Shaping a helical minibinder against Immunity protein 10

A surface that mixes carboxylates, hydrophobic side chains and exposed backbone poses a chemical problem: a binder must cover the nonpolar patches without leaving buried polar groups short of partners. Immunity protein 10 from Micromonospora presents such a site, built from strands, loops and a short helical stretch. The binder here has 72 residues.

The target, possibly one domain of the full protein: MRFTARDAGVEENEEDDFLDVWMAEGGDPSGIGFSFQCALHEVDQDEVDMGLDSYCVATQNGATVYGPVRAAEFDENVLILTFAPDDADLLRTSERVEIVLAVGADQLAAIKHALRRVLSWGRSSSVPSFTGF

The starting binder: NEKEEYEEMYKFVKALPHIIRFIKRIYKAEEALKRLRELRKEVLELKKNHPEFKEDFEEFLEEIEEIIEKLQ

Computed backbone of the complex, before any changes:
């Protein structure tokens, strides 16, 4: 699957303890969208035991899955994501997703930097391989 | 069985802030309102059926109401 994201950005909120990177088509109210979120502070041991010490991915379908990305690649302004098969099913998306980030160079750099932070947060087994970051 | 149900609800409670933020960011105002009103109904029902998470659900309901008020 491949789509162009015109509505994309980064928000970091220390008070609410999150970093959020989002990207969406922008022209269709029910269009394709992805959000990548992590905490800023460590989670407690109960949350670790449940596998919540990881970033999460949310999609326009309302699904939310923790640690589903296996590979993330940037080719200029195109983000290429590979999800674990079972997690792609839960997200109701393709295993391979290509996102053309139709944003300015400064915003692209900010998204790239923040996305690496999100996807690297938490348990190492959930961190994808990175290429072109 | 009861432990599994508790853990599933706990995971949902932890996912709710992410879901709310996603709705607020991705959807246009009319669509966001529709989805937030649907989520509000669901959370109200879950609060009724899961008193062990009452305070968490009340916090989320406050956040949902604030966003709805801004979008109306």
């Amino acid at each position: 699957m491949r789509f162009t994201a015109r509505d994309a950005g980064v928000e970091e909120n220390e008070e609410d303890d999150f970093l959020d990177v989002w990207m969406a088509e922008g022209g269709d109210p029910s269009g394709i969208g992805f959000s990548f979120q992590c905490a800023l502070h460590e989670v407690d041991q109960d949350e670790v035991d449940m596998g919540l010490d990881s970033y999460c991915v949310a999609t326009q379908n309302g699904a939310t899955v923790y640690g589903p990305v296996r590979a993330a690649e940037f080719d200029e302004n195109v983000l290429i994501l590979t999800f674990a098969p079972d997690d792609a099913d839960l997200l109701r998306t393709s295993e391979r997703v290509e996102i053309v980030l139709a944003v300015g160079a400064d915003q692209l750099a900010a998204i790239k930097h923040a996305l690496r932070r999100v996807l690297s947060w938490g348990r190492s087994s959930s961190v994808p391989s990175f290429t072109g970051f | 069985n009861e432990k599994e149900e508790y853990e599933e609800m706990y995971k949902f409670v932890k996912a709710l802030p992410h879901i709310i933020r996603f709705i607020k960011r991705i959807y246009k105002a009319e669509e966001a309102l529709k989805r937030l009103r649907e989520l509000r109904k669901e959370v109200l029902e879950l609060k009724k059926n899961h008193p062990e998470f009452k305070e968490d659900f009340e916090e989320f309901l406050e956040e949902i109401e604030e966003i709805i008020e801004k979008l109306q």

All structures are computed, and every change in binding is a model's prediction of interface quality, not a measurement.

The binder's first helix lies across the site. Its Glu7, Tyr10, Lys11 and Lys14 meet the region around target Glu47, Met50 and Leu52, while its His18, Arg21, Phe22 and Arg25 face the strands. A loop containing Ile26 and Tyr27 leads to the second helix. Mutations are always in the binder, and each design is made from and compared with the best so far, the incumbent.

Design 1. Lys11 to Arg, Ile26 to Thr and Arg35 to Glu together give what is expected to be a weaker binder. In the incumbent, Lys11 rests on target Met50 and Leu52, Ile26 lies against target Trp22 and Ala24, and Arg35 only grazes target Gln60. The variant has no reliable placement. Lost hydrophobic surface or added negative charge could be responsible, but the effects cannot be separated.

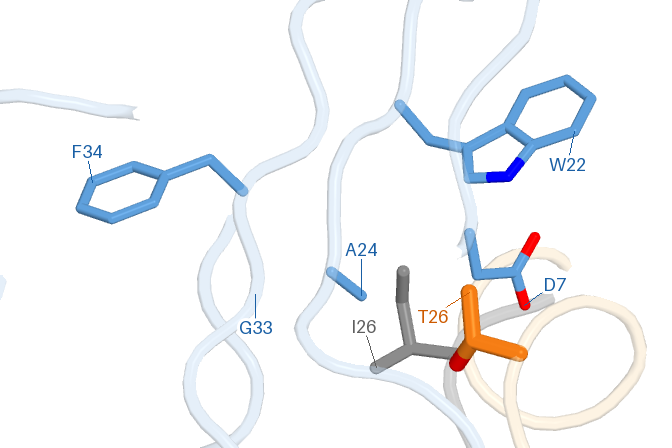
Ile26 to Thr near target Trp22 and Ala24, with the old side chain gray, the new one orange and target residues blue. Throughout, dashed lines are the polar contacts of just the one model drawn; the discussion ignores those that don't recur across predictions.

Design 2. With Arg25 to Ala, the design is expected to bind more weakly. Arg25, near the end of the first helix, forms salt bridges with target Glu11 and Asp20 and leans on target Trp22. The model cannot place the variant confidently, which suggests that a methyl group is too little to serve this acidic and aromatic patch.

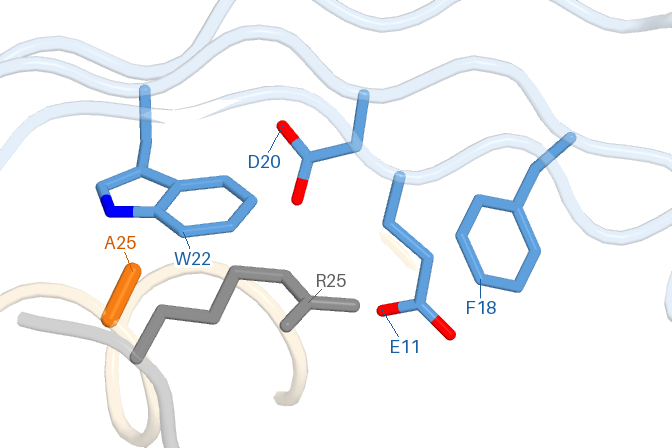
Arg25 to Ala, overlaid on the earlier pose, with target Glu11, Asp20 and Trp22.

Design 3. Arg21 to Gln leaves predicted binding about the same. Arg21 lies on target Phe18 and hydrogen bonds to target Gln37. Glutamine keeps the Phe18 contact and bonds instead to target Glu11, Asn13 and Asp20, while binder Arg25 loses its salt bridge to that aspartate. The exchanges appear to balance, so a positive charge seems dispensable here. The incumbent stays.

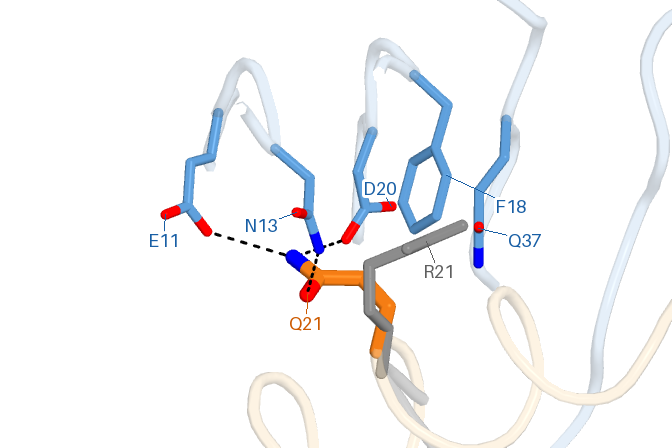
Arg21 to Gln among target Glu11, Asn13, Phe18, Asp20 and Gln37.

Design 4. Phe22 to Tyr is expected to make a stronger binder. The ring, on the first helix, still covers target Gly33, Phe34, Ser35, Ala58, Thr59 and Gln60, and the added hydroxyl allows hydrogen bonds to the backbone of Gly33 and Gln60. Binder Arg35 also gains a bond to the target's Gln60 backbone. The likely benefit is that polar groups are satisfied at no cost in packing. This design becomes the incumbent.

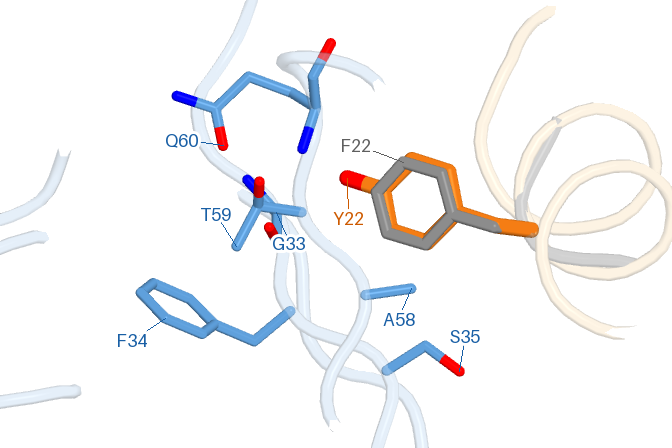
Phe22 to Tyr against target Gly33, Ser35, Ala58 and Gln60.

Design 5. Combining Tyr10 to Ser, Ala15 to Pro and Arg21 to Tyr yields a much weaker binder, by prediction. Tyr10 had covered target Asp46, Glu47, Met50 and Leu52, Ala15 had touched target Thr64, and Arg21 had bonded to target Gln37. No dependable pose emerges. Serine removes a broad ring, proline tends to break helices, and tyrosine may crowd its site; any of these could contribute.

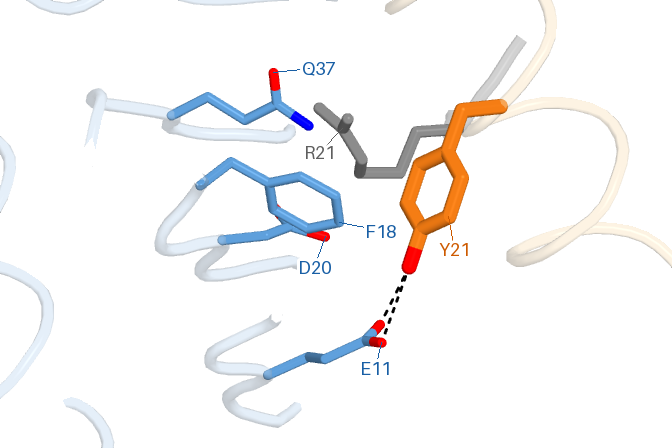
Arg21 to Tyr near target Phe18, Asp20 and Gln37.

Design 6. A weaker binder is expected from Lys14 to Phe. The ring keeps the lysine's contacts with target Glu47 and Leu52 and adds target Val43 and Tyr66, while binder Tyr10 gains a hydrogen bond to that glutamate. The extra contacts do not explain the decline. Possibly an acidic neighbor is better served by a flexible, positive side chain.

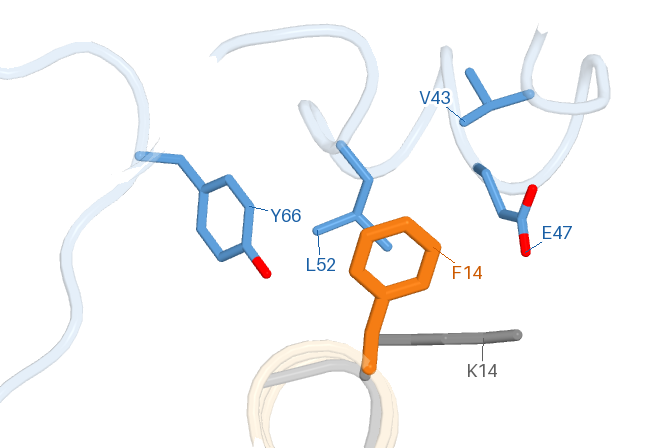
Lys14 to Phe among target Val43, Glu47, Leu52 and Tyr66.

Design 7. Lys14 to Met, Tyr22 to Glu and Glu31 to Val are together expected to weaken binding greatly. The variant's position is uncertain. Methionine removes the charge beside target Glu47, glutamate puts a carboxylate where a ring covered the strands, and valine replaces a second-helix contact with target Pro29. Burying that carboxylate would probably be costly, though it is not tested alone.

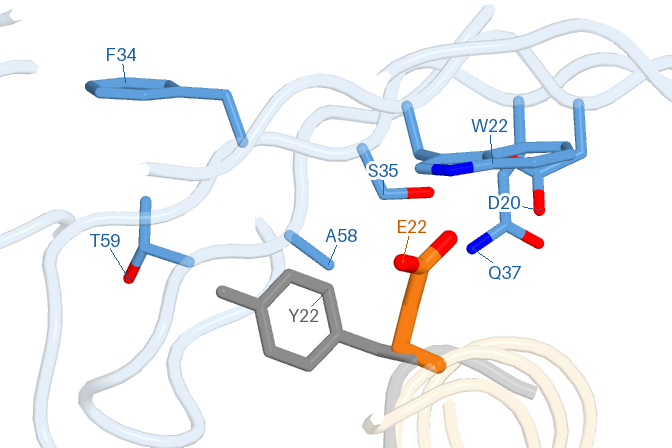
Tyr22 to Glu, overlaid on the earlier pose, near target Phe34, Ser35, Ala58 and Thr59.

Design 8. The design carrying Lys11 to Phe, Arg21 to Gln and Tyr22 to Lys is expected to be a much weaker binder, and it finds no trustworthy pose. Since Gln21 alone was tolerated in design 3, suspicion falls on the other mutations. One sets a rigid ring where lysine lay along target Met50 and Leu52; the other gives up the tyrosine's flat face and backbone hydrogen bonds.

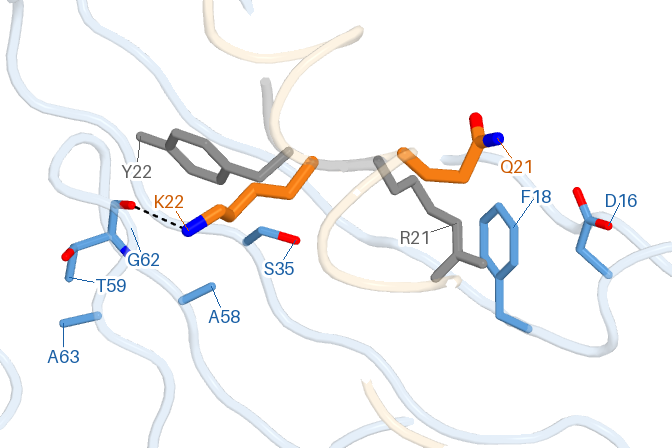
Tyr22 to Lys and Arg21 to Gln, with target Phe18, Ser35, Ala58 and Thr59.

Design 9. Glu7 to Leu is expected to give a far weaker binder. Glu7, early in the first helix, touches only target Met50, which might seem a natural partner for leucine. Yet the model no longer settles on a complex. So modest a contact does not account for so large a loss.

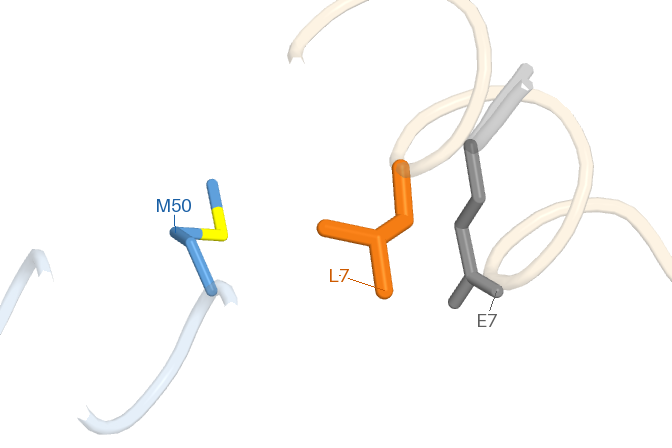
Glu7 to Leu beside target Met50.

Design 10. With Ile26 to Lys, Tyr27 to Leu and Arg35 to His, much weaker binding is expected. In the incumbent, Ile26 meets target Trp22 and Ala24, Tyr27 lies on target Pro29, and both Tyr27 and Arg35 bond to the backbone of target Gln60. The variant cannot be docked with confidence, perhaps because the loop and second helix lose their footing together.

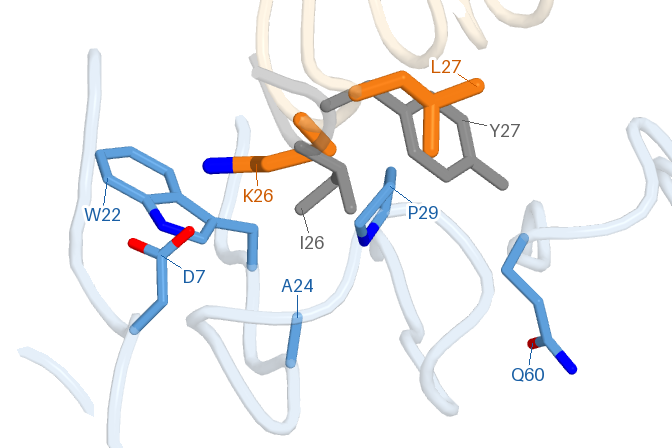
Ile26 to Lys and Tyr27 to Leu near target Trp22, Ala24, Pro29 and Gln60.

Design 11. Arg21 to Tyr, Tyr22 to His and Arg25 to Tyr produce what should be a far weaker binder in the model's estimation. Rigid rings replace the flexible arginines that reached target Gln37, Glu11 and Asp20, and a smaller ring replaces the tyrosine over target Ala58. No reliable pose remains. Poor fit against the strands is plausible, but no single mutation can be blamed.

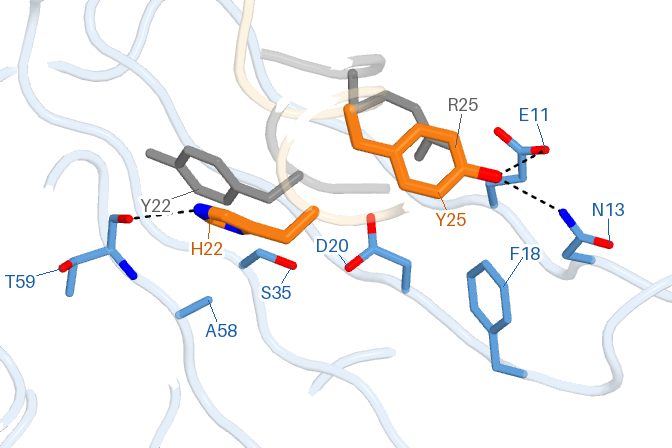
Tyr22 to His and Arg25 to Tyr, with target Glu11, Asp20, Ser35 and Ala58.

Design 12. Ala15 to Leu is expected to be a weaker binder. At this mid-helix position, leucine keeps the contact with target Thr64 and extends to target Tyr66, and binder Lys14 gains a salt bridge with target Glu47. These gains leave the result unexplained, although the larger side chain may hinder close seating of the helix.

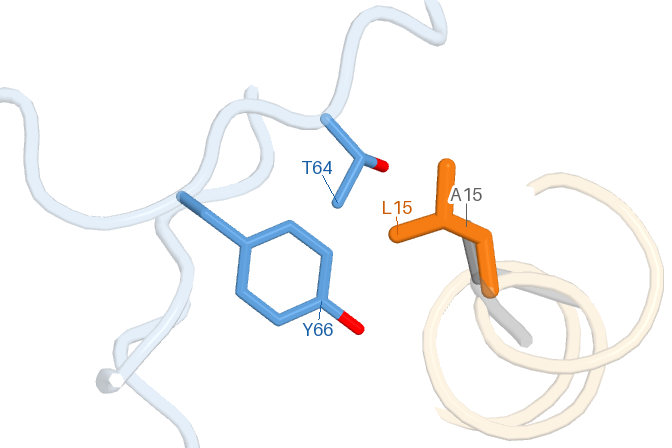
Ala15 to Leu beside target Thr64 and Tyr66.

Design 13. From Tyr27 to Lys, a much stronger binder is expected. The loop tyrosine had touched target Pro29 and bonded to the backbone of target Gln60. Lysine instead forms a salt bridge with target Asp7 and a hydrogen bond to the backbone of target Gly27, while its own backbone bonds to target Asp28. Binder Ile26 shifts from target Trp22 and Ala24 to target Pro29, which binder Tyr22 now also engages. Charge pairing and a reseated loop probably share the credit. This is the new incumbent.

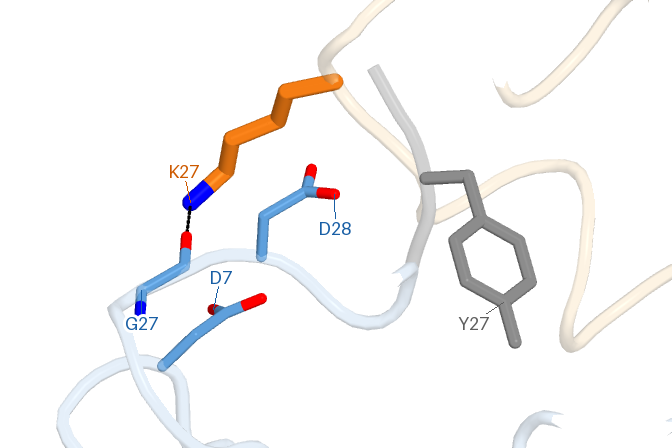
Tyr27 to Lys, with the earlier binder overlaid on the variant's pose, near target Asp7, Gly27 and Asp28.

Design 14. Arg21 to Trp is expected to bind far more weakly. Arginine had fitted against target Phe18 and Asp20 while bonding to target Gln37, whereas the tryptophan variant lacks a credible pose. Given that glutamine was accepted, the trouble is more likely the bulky, rigid indole than the missing charge.

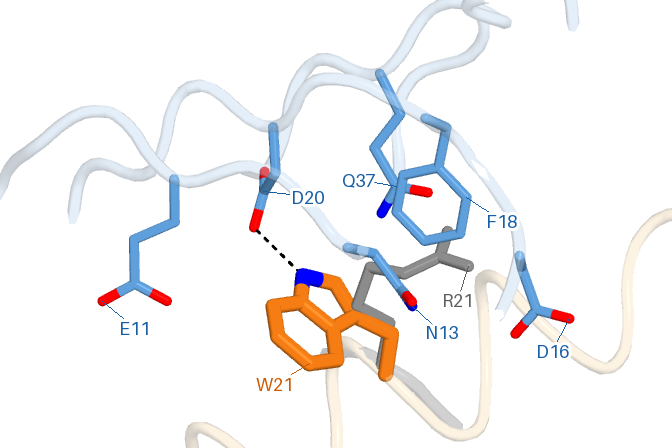
Arg21 to Trp among target Phe18, Asp20 and Gln37.

Design 15. Ile26 to Lys, on its own, gives a design expected to be a much weaker binder. The loop isoleucine now nestles against target Pro29 and Ser30, and with lysine the placement becomes uncertain. A compact hydrophobic group appears to suit this spot better than a long charged one, despite the target's acidity.

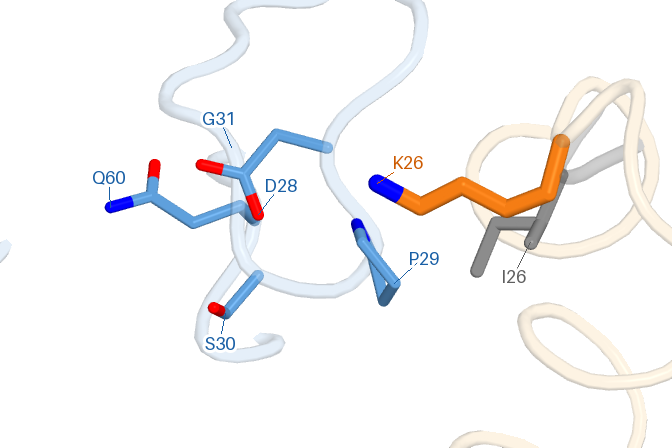
Ile26 to Lys near target Asp28, Pro29 and Ser30.

Design 16. Much weaker binding is also expected for Ile26 to Thr. Threonine keeps isoleucine's branching but makes no lasting contact with the target. Binder Tyr22 loses its bond to the backbone of target Pro29, and binder Lys27 loses its bonds to target Gly27 and Asp28. The isoleucine's nonpolar bulk thus seems to help position its neighbors.

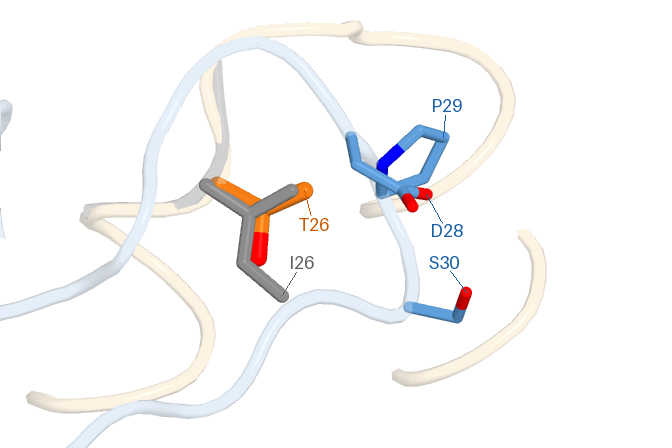
Ile26 to Thr with target Asp28, Pro29 and Ser30.

Design 17. Lys27 to Pro is expected to yield a far weaker binder. Proline has neither a charged amine nor a backbone NH, and it only brushes target Asp7. The salt bridge and the bonds to target Gly27 and Asp28 disappear, and binder Tyr22 and Ile26 leave target Pro29. Lost polar partners and an altered loop shape are both likely causes.

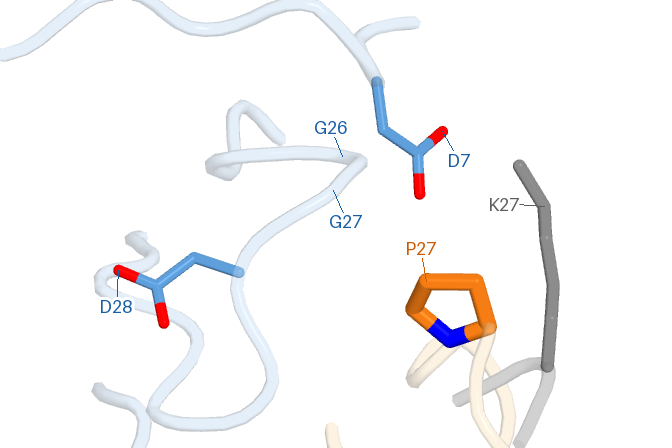
Lys27 to Pro near target Asp7, Gly27 and Asp28.

Design 18. Ile19 to Lys, Arg25 to His and Lys28 to Asp together make what is expected to be a stronger binder. Where the first-helix isoleucine hardly reached the target, Lys19 bonds to the backbone of target Gly62 and rests on target Thr64. His25 trades arginine's salt bridges for a hydrogen bond to target Asp20 and still lies on target Trp22. In the loop, position 28 moves from target Asp28 to target Pro29. Binder Lys14 gains a salt bridge to target Glu47, though binder Tyr22 lets go of target Pro29. The gain belongs to the combination, which becomes the incumbent.

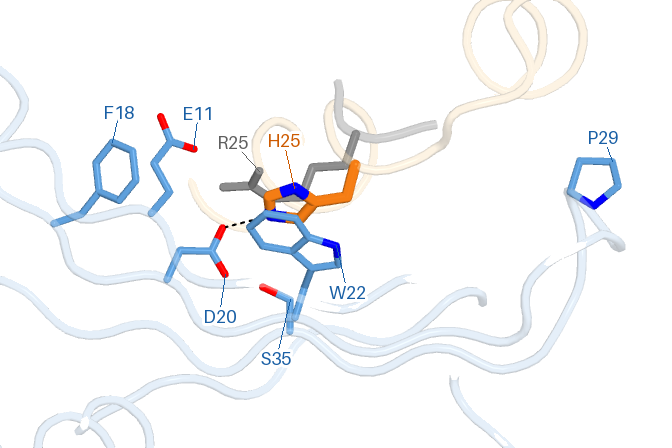
Arg25 to His with target Glu11, Asp20 and Trp22.

Design 19. With Lys11 to Arg, Arg21 to Glu and Asp28 to Asn, the expectation is a much weaker binder. Arg11 retains contact with target Met50 and Leu52 and adds a bond to the Met50 backbone, and Asn28 stays on target Pro29. Glu21 bonds to target Asn13 instead of Gln37, but sits close to target Glu11 and Asp20; binder Glu63 also approaches target Asp16. Repulsion between carboxylates is the likeliest cause, though no mutation is isolated.

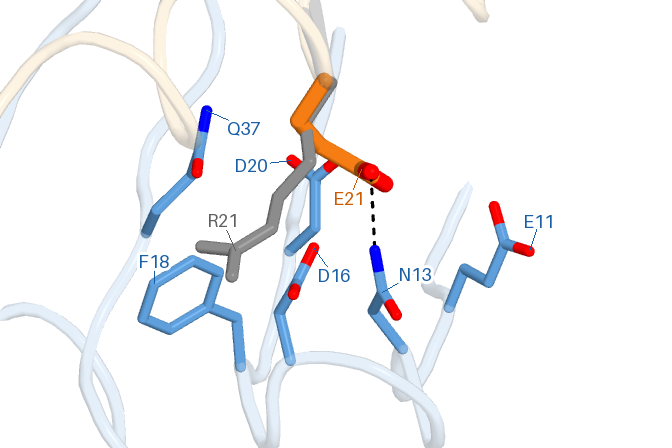
Arg21 to Glu among target Glu11, Asn13, Asp20 and Gln37.

The best overall is design 18, which carries Lys19, Tyr22, His25, Lys27 and Asp28. It has a confidently modelled interface and is expected to be a much stronger binder than the start.

Its sequence: NEKEEYEEMYKFVKALPHKIRYIKHIKDAEEALKRLRELRKEVLELKKNHPEFKEDFEEFLEEIEEIIEKLQ

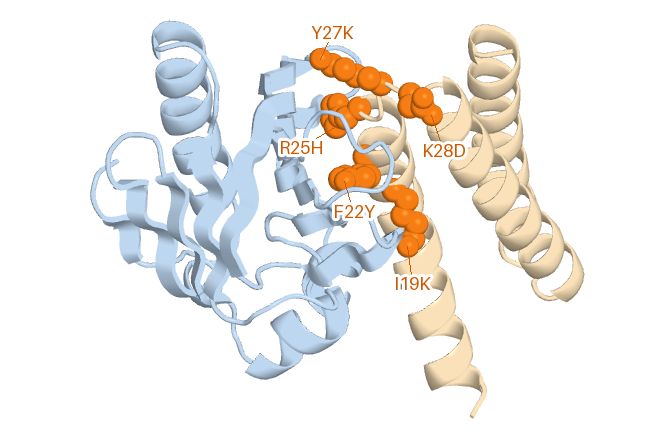
The final complex, with the target pale blue, the binder pale orange and side chains that differ from the start as orange spheres.

The predictions favor a helix laid across the target's strands, with a tyrosine at binder position 22 covering target Gly33 to Ser35 and Ala58 to Gln60 and bonding to exposed backbone. Beside it, binder His18, never varied, engages target Gln37, Cys56 and Tyr66. Position 21 suits a flexible polar donor, arginine or glutamine. Position 25 appears to need a side chain that reaches target Asp20 and Trp22, as arginine and histidine do. In the loop, the predictions favor lysine at 27, paired with target Asp7, and isoleucine at 26, although the latter shows no steady contact in the final model. Lys19 and Asp28 are supported only in combination with His25.

Toward the other end of the helix, the predictions favor keeping binder Glu7, Tyr10, Lys11 and Lys14 against the target's Glu47, Met50 and Leu52 patch, with a small residue at 15. They discourage extra hydrophobic bulk at 7, 14 and 15, large rings or probably a carboxylate at 21, alanine at 25, polar replacements at 26, and proline at 27. On this surface, the predicted gains come with well-placed polar partners, while simply adding nonpolar contact does not help.